# Side-chain replacements in a minibinder against a helix-turn-helix protein

The target was a helix-turn-helix domain-containing protein from *Clostridium paraputrificum*.

Target sequence: MTQGEKLQKLIEDCFNGDRGECASILGISESTVSRIINGNNKPGRSVIAKIMNYCNENNIDFNKYLSF

Starting binder sequence: MSKKEEEMLRKRIIAVADLGLYYTDEEDDKLILEILKKLKEPIKSIKDKEKKEQYRKLLDYFIEDIEEELRRRERRKQ

The predicted pose of the binder on its target:
């Protein structure tokens, strides 16, 4: 799975399909979420850290939602 | 690698990733780069080939990101 596909899976699994809620909770813009899902942007270290932090705070194995 | 050793390695990778939540200057980025490169060695001891590859790709991703930032910093000096 690509990183965009993994982010879409995170949104479906943890945010009931709500990209805006995911963006709000992770602290990134909704346009950034869309660009990553569509494959238009490579997520930087900050976005990856925010996903990992969310996973760790929620006792989720971050490898479930990250792909490189 | 034991389960305890793998968990410690995971925690070290998370700690380095957490630095991405903060502003880092050039000296910080150089230090983080060296830490990431050193973490590549213990990953070789992971028995599960899929986990080993996932951690290797994660480290390579962070290394490339920091190397790109260091290149951007060098260009700004021009």
């Amino acid at each position: 799975m690509t990183q965009g596909e993994k982010l879409q899976k995170l949104i479906e699994d943890c945010f009931n399909g709500d990209r805006g809620e995911c963006a709000s909770i992770l602290g990134i813009s909704e346009s950034t979420v869309s660009r990553i899902i569509n494959g238009n942007n490579k997520p930087g270290r900050s976005v990856i850290a925010k996903i990992m932090n969310y996973c760790n705070e929620n006792n989720i194995d971050f490898n479930k939602y990250l792909s490189f | 690698m034991s389960k305890k050793e793998e968990e410690m390695l995971r925690k070290r990778i998370i700690a380095v990733a957490d630095l991405g939540l903060y502003y880092t200057d050039e000296e910080d980025d150089k230090l983080i780069l060296e830490i990431l490169k050193k973490l590549k060695e213990p990953i070789k001891s992971i028995k599960d080939k899929e986990k080993k590859e996932q951690y290797r790709k994660l480290l390579d991703y962070f290394i490339e990101d920091i190397e790109e930032e260091l290149r951007r910093r060098e260009r700004r000096k021009q």

All structures and effects described here were predicted by computation, and none was measured in an experiment.

## 1. R10→A

Replacing R10 with alanine in the binder's first helix left predicted binding essentially unchanged. Both side chains lay against target F62, suggesting that this contact did not require a long, charged residue. The starting design remained the reference, the best design so far.

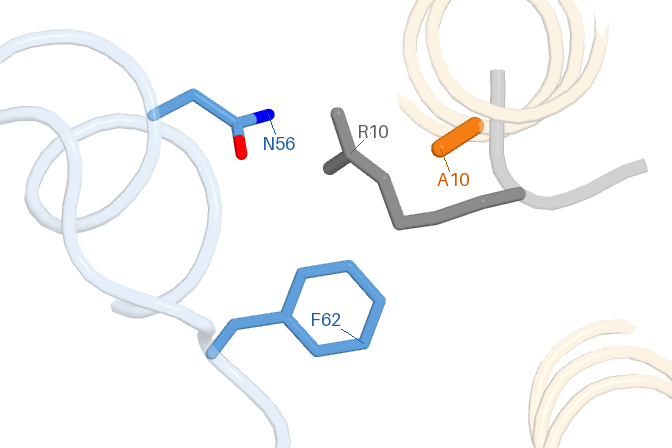
R10→A near target N56 and F62, with the old side chain in gray, the new one in orange and target residues in blue. Throughout, dashed lines are the polar contacts of just the one model drawn; the text counts only contacts that most of the models share.

## 2. L21→P

With L21→P, in the loop after helix 1, predicted affinity was much higher. Leucine had rested on target A49 and K50, whereas proline only grazed target R45. Binder D18 now met target A49 and formed a salt bridge with K50, and binder I14 reached target N53. Proline restricts the backbone and may have favored this rearrangement. The mutant became the reference.

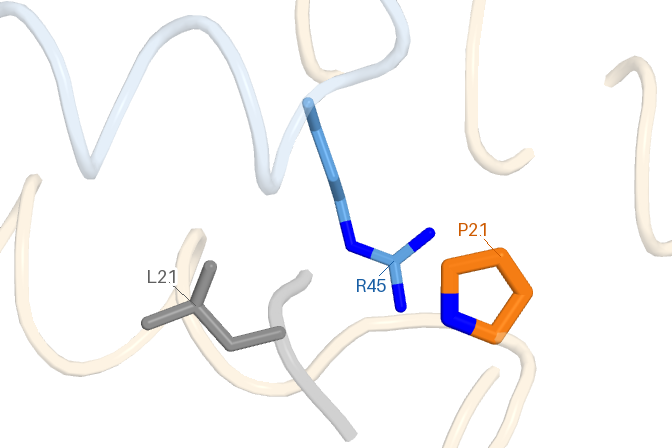
L21→P near target R45, with the old binder superimposed on the new pose.

## 3. E7→Q

Predicted binding was improved by E7→Q in helix 1. Neither residue touched the target consistently, and binder Y61 lost its packing against target P43, so the contacts did not explain the benefit of removing this negative charge. The replacement was carried forward with P21.

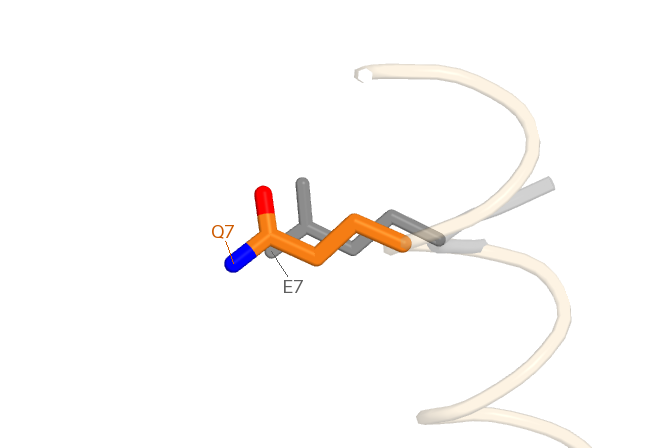
E7→Q, with no target residue close enough to show.

## 4. K57→F

The K57→F mutant, altered in helix 3, had much lower predicted affinity. Phenylalanine lay against target F68 as lysine had, gaining no new partner. Lysine may have suited the site by combining a nonpolar stem with a water-compatible tip, although the contacts alone left the loss unexplained. K57 was retained.

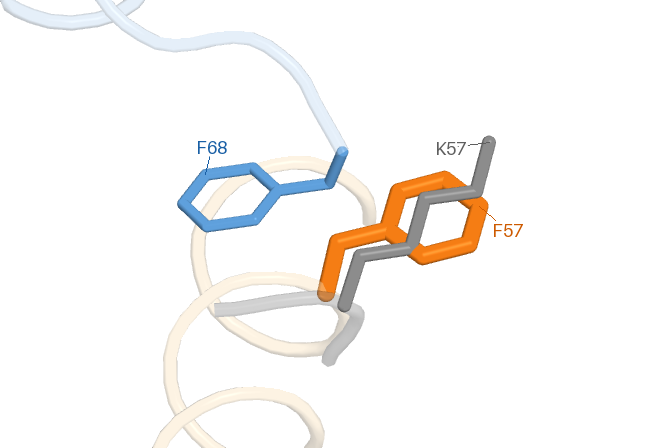
K57→F beside target F68.

## 5. D29→Q

In helix 2, D29→Q greatly reduced predicted binding. Aspartate had only brushed target R45; glutamine hydrogen-bonded to it, and binder I66 gained contact with it too. However, the backbones of binder A17 and L19 lost their hydrogen bonds to that arginine, and binder L58 left target F62. The new bond apparently could not offset these changes and the loss of a complementary charge. D29 stayed.

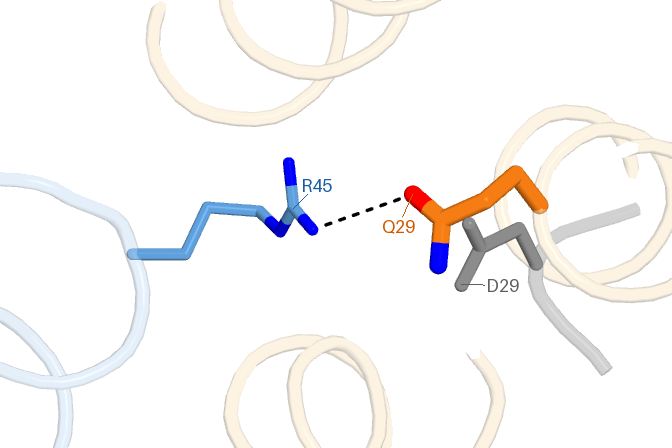
D29→Q beside target R45.

## 6. F62→S

Predicted affinity was lower after F62→S in the binder's third helix. The ring had contacted target R45 and I48, but the small, polar serine reached only R45, probably leaving nonpolar surface poorly covered. Binder R10 also lost target M52, N56 and F62. Binder Q54 gained target F62, while binder E50 hydrogen-bonded to target N63 but approached the like-charged target D61. The reference was kept.

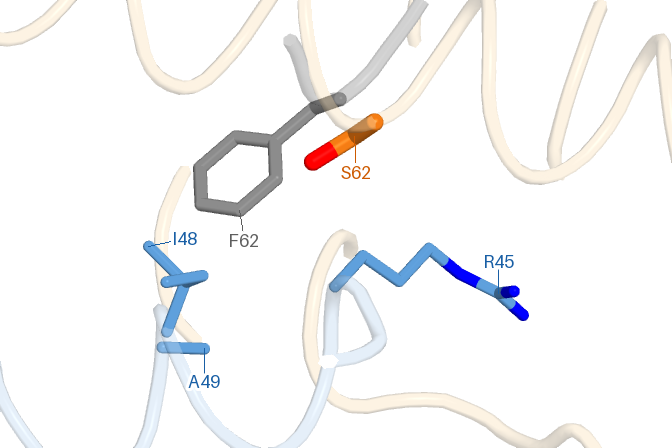
Binder F62→S with target R45, I48 and A49.

## 7. L19→Y

The loop replacement L19→Y made no appreciable difference to predicted affinity. Leucine's backbone had hydrogen-bonded to target R45, whereas tyrosine made no lasting contact. Gains elsewhere may have compensated: binder R10 met target N56, binder D18 met target S46, and binder D29 formed a salt bridge with target R45. The replacement was not adopted.

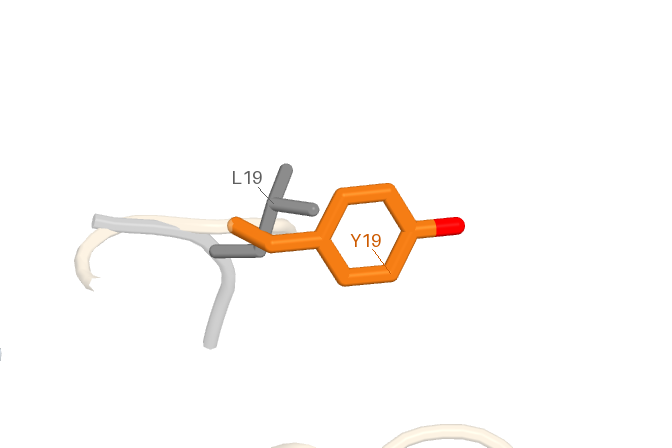
L19→Y, with no target residue near enough to be drawn.

## 8. A17→D

Predicted binding was sharply reduced by A17→D in helix 1. Alanine's backbone had accepted a hydrogen bond from target R45, but the mutant could not be placed reliably on the target. A larger, charged side chain may have fitted poorly where the backbone approached so closely, even beside an arginine. A17 was retained.

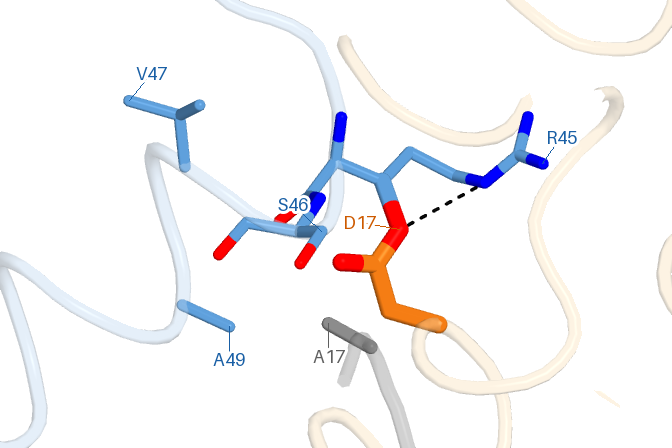
A17→D with target R45, S46, V47 and A49.

## 9. F62→V

Binder F62→V gave much lower predicted affinity and was discarded. Like serine, valine kept contact with target R45 but lost I48, suggesting that hydrophobicity without reach was insufficient. Binder I14 lost target N53, and binder L58 lost target F62. At target R45, binder A17 exchanged its backbone hydrogen bond for packing, and binder I66 gained contact. Why valine fared worse than serine was unclear, though its β-branched shape is generally unfavorable in helices.

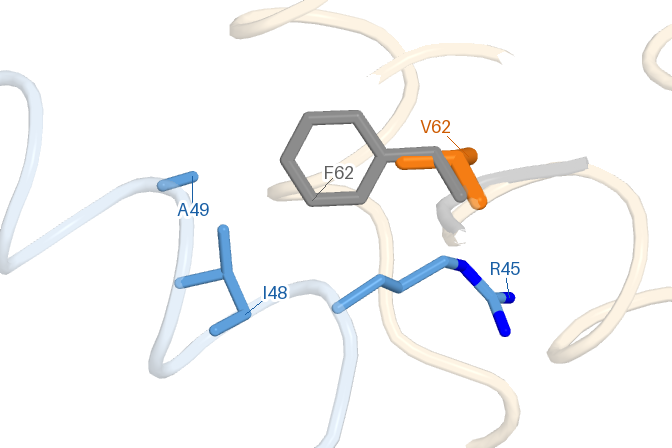
Binder F62→V with target R45, I48 and A49.

## 10. F62→Y

At the same binder position, F62→Y strongly reduced predicted binding. Phenylalanine had rested against target R45 and I48, whereas the tyrosine mutant yielded no dependable model of the complex. The added hydroxyl may have lacked room or a hydrogen-bonding partner. The reference stood.

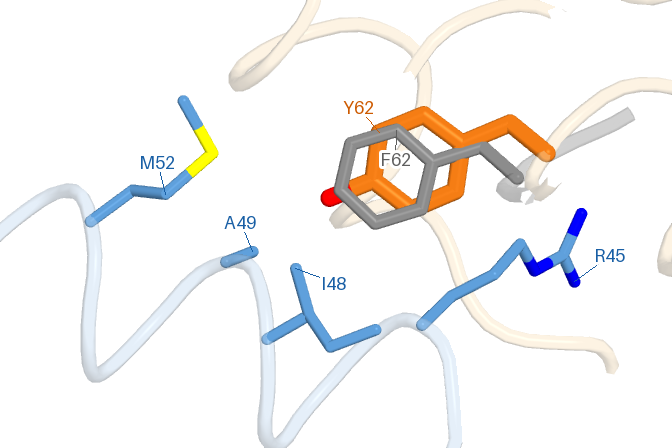
Binder F62→Y with target R45, I48, A49 and M52.

## 11. L58→N

Predicted affinity was far lower for L58→N in helix 3. Leucine had nestled among target M52, F62 and F68, and with asparagine the binder's placement became uncertain. An amide of similar size was probably a poor substitute because these nonpolar side chains could not repay the cost of stripping away its water. L58 was kept.

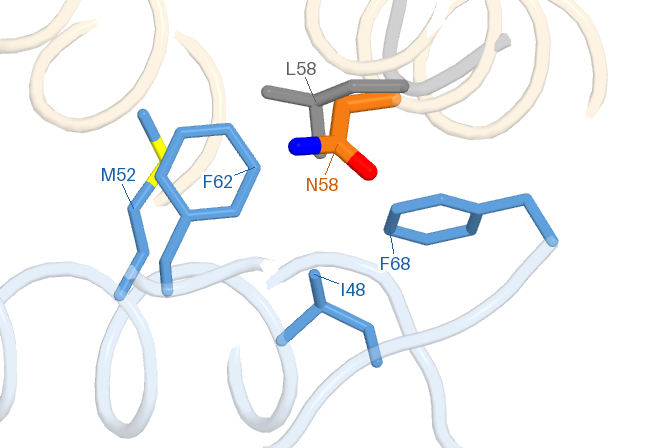
L58→N superimposed on the earlier design's pose, with target I48, M52, F62 and F68.

## 12. Y61→R

One helical turn farther along, Y61→R greatly reduced predicted binding. Tyrosine had contacted target Q3, K42, I48 and F68 while hydrogen-bonding to Q3 and the backbone of P43. No reliable arrangement emerged for the mutant. Arginine can donate hydrogen bonds, but its flexible, charged chain presumably could not stand in for the ring. Y61 remained.

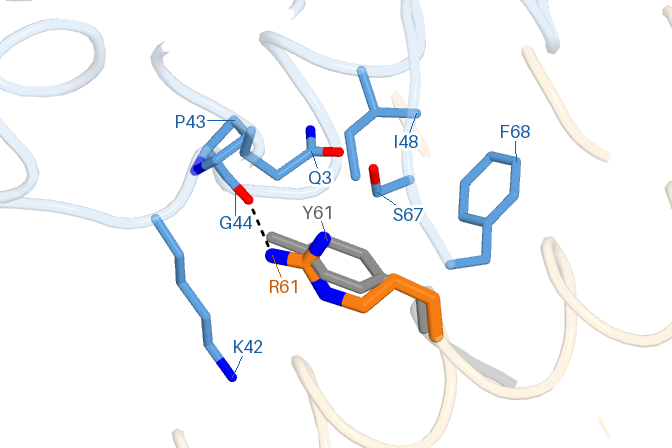
Y61→R with target Q3, K42, P43, G44, I48, S67 and F68.

## 13. F62→L

With binder F62→L, predicted affinity was higher. Leucine preserved the contacts with target R45 and I48. Around that arginine, binder T24 gained a hydrogen bond, D29 gained a salt bridge, and A17 traded its backbone hydrogen bond for packing. Leucine seemed long enough to reach target I48, unlike serine or valine, yet easier to accommodate than either aromatic residue. This mutant, which also carried Q7 and P21, became the reference.

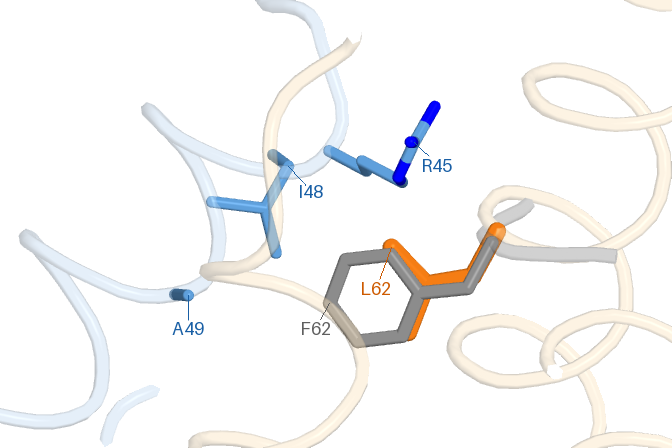
Binder F62→L with target R45, I48 and A49.

## 14. Y61→L

The helix 3 replacement Y61→L left predicted affinity much lower. Leucine still touched target I48 and F68 but gave up tyrosine's packing against target Q3 and its hydrogen bonds to Q3 and the P43 backbone. Together with the arginine mutant, this suggested that the site needed both a ring and a polar tip. Tyrosine was retained.

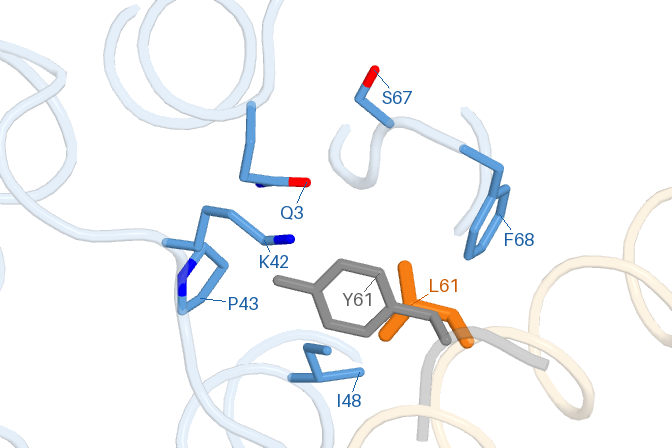
Y61→L with target Q3, K42, P43, I48, S67 and F68.

## 15. Q54→F

Predicted binding was reduced by Q54→F in helix 3. Glutamine had touched and hydrogen-bonded to target N63; phenylalanine lost that bond but spread across target F62, N63, L66 and F68. Binder Q7, R10 and I14 also gained contacts. Meanwhile, binder A17 and T24 lost their interactions with target R45, and binder D18 its hydrogen bond to target S46. The extra packing apparently did not make up for these losses, and Q54 stayed.

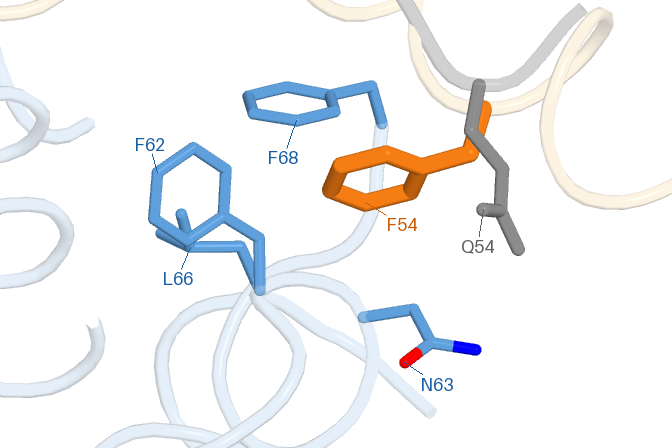
Q54→F with target F62, N63, L66 and F68.

## 16. P42→L

In the binder's second helix, P42→L left predicted binding about the same. Neither residue made a persistent target contact, consistent with a position outside the interface. Binder Y61 lost its hydrogen bond to target Q3, suggesting that this bond alone was dispensable. The reference did not change.

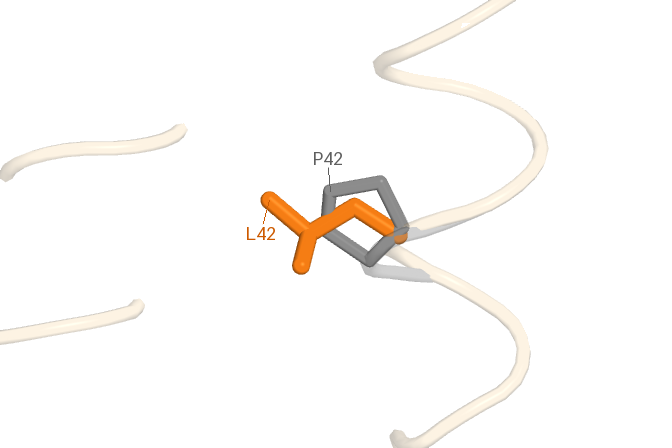
Binder P42→L, with no target residue within drawing distance.

## 17. P21→L

Predicted affinity was roughly unchanged when P21→L restored the original loop residue. Proline had skimmed target R45, while leucine had no regular partner and did not return to target A49 and K50. Target R45 regained a hydrogen bond to the binder's A17 backbone but lost one to T24, along with salt bridges to binder D29 and D65. Proline's large earlier advantage therefore seemed to depend on the surrounding sequence or pose. P21 was kept.

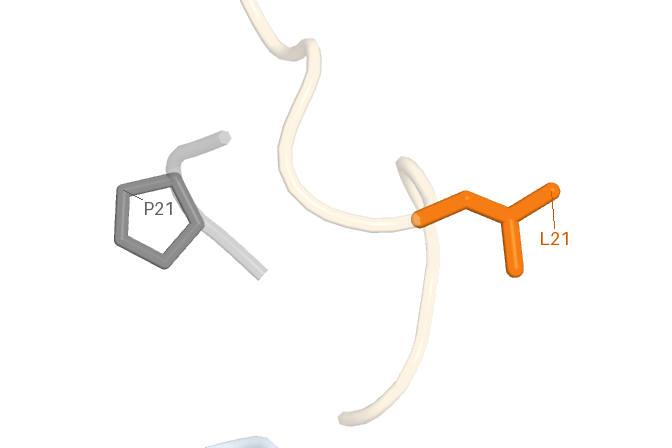
P21→L, with the old binder superimposed on the new pose and no target residue close enough to show.

## 18. L58→A

Shortening a helix 3 side chain through L58→A reduced predicted binding. Alanine kept contact with target F68 but no longer reached target M52 or F62, and binder Y61 lost its hydrogen bond to target Q3. Alongside the asparagine mutant, this implied that both bulk and nonpolar character mattered here. The replacement was not adopted.

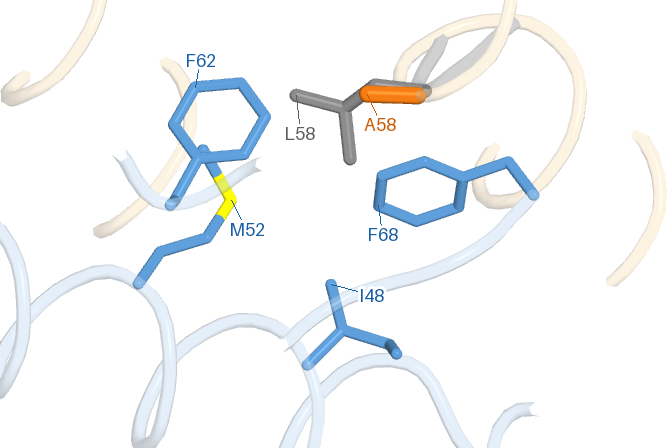
L58→A with target I48, M52, F62 and F68.

## The resulting design and the target's preferences

The best design was mutant 13, which combined E7→Q, L21→P and F62→L. Its predicted affinity was much higher than that of the starting binder, and its interface was modelled with confidence.

Final binder sequence: MSKKEEQMLRKRIIAVADLGPYYTDEEDDKLILEILKKLKEPIKSIKDKEKKEQYRKLLDYLIEDIEEELRRRERRKQ

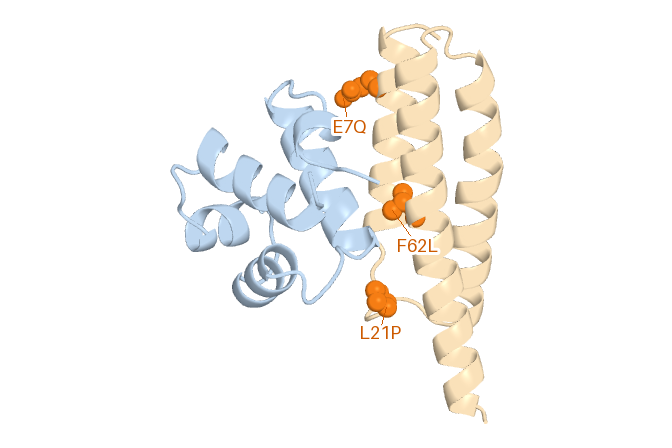
The final complex, with the target in pale blue, the binder in pale orange and side chains that differ from the start as orange spheres.

The predictions favored a binder whose third helix covered the target's nonpolar I48, M52, F62 and F68 with closely fitting side chains. Binder position 58 did best with leucine, position 61 with tyrosine's ring and hydroxyl, and position 62 with leucine, ahead of shorter or aromatic residues. Nearby, polar Q54 and K57 were preferred to phenylalanine. From helix 1, binder R10, I13 and I14 also covered target M52, although alanine had been tolerated at position 10 in the starting design.

The favored design also surrounded target R45 with acidic binder residues D29 and D65, hydrogen bonds from T24 and the L19 backbone, and a small A17. Binder D18 paired with target K50. Several of these residues, including D18, T24 and D65, were never varied, so their importance rested on modelled contacts alone. Binder Q7 helped without a steady contact, and the value of P21 appeared to depend on context.

The predictions argued against shrinking binder L58 or making it polar, replacing Y61 with leucine or arginine, placing aspartate at position 17, exchanging D29 for glutamine, and adding aromatic bulk merely because a hydrophobic target residue lay nearby.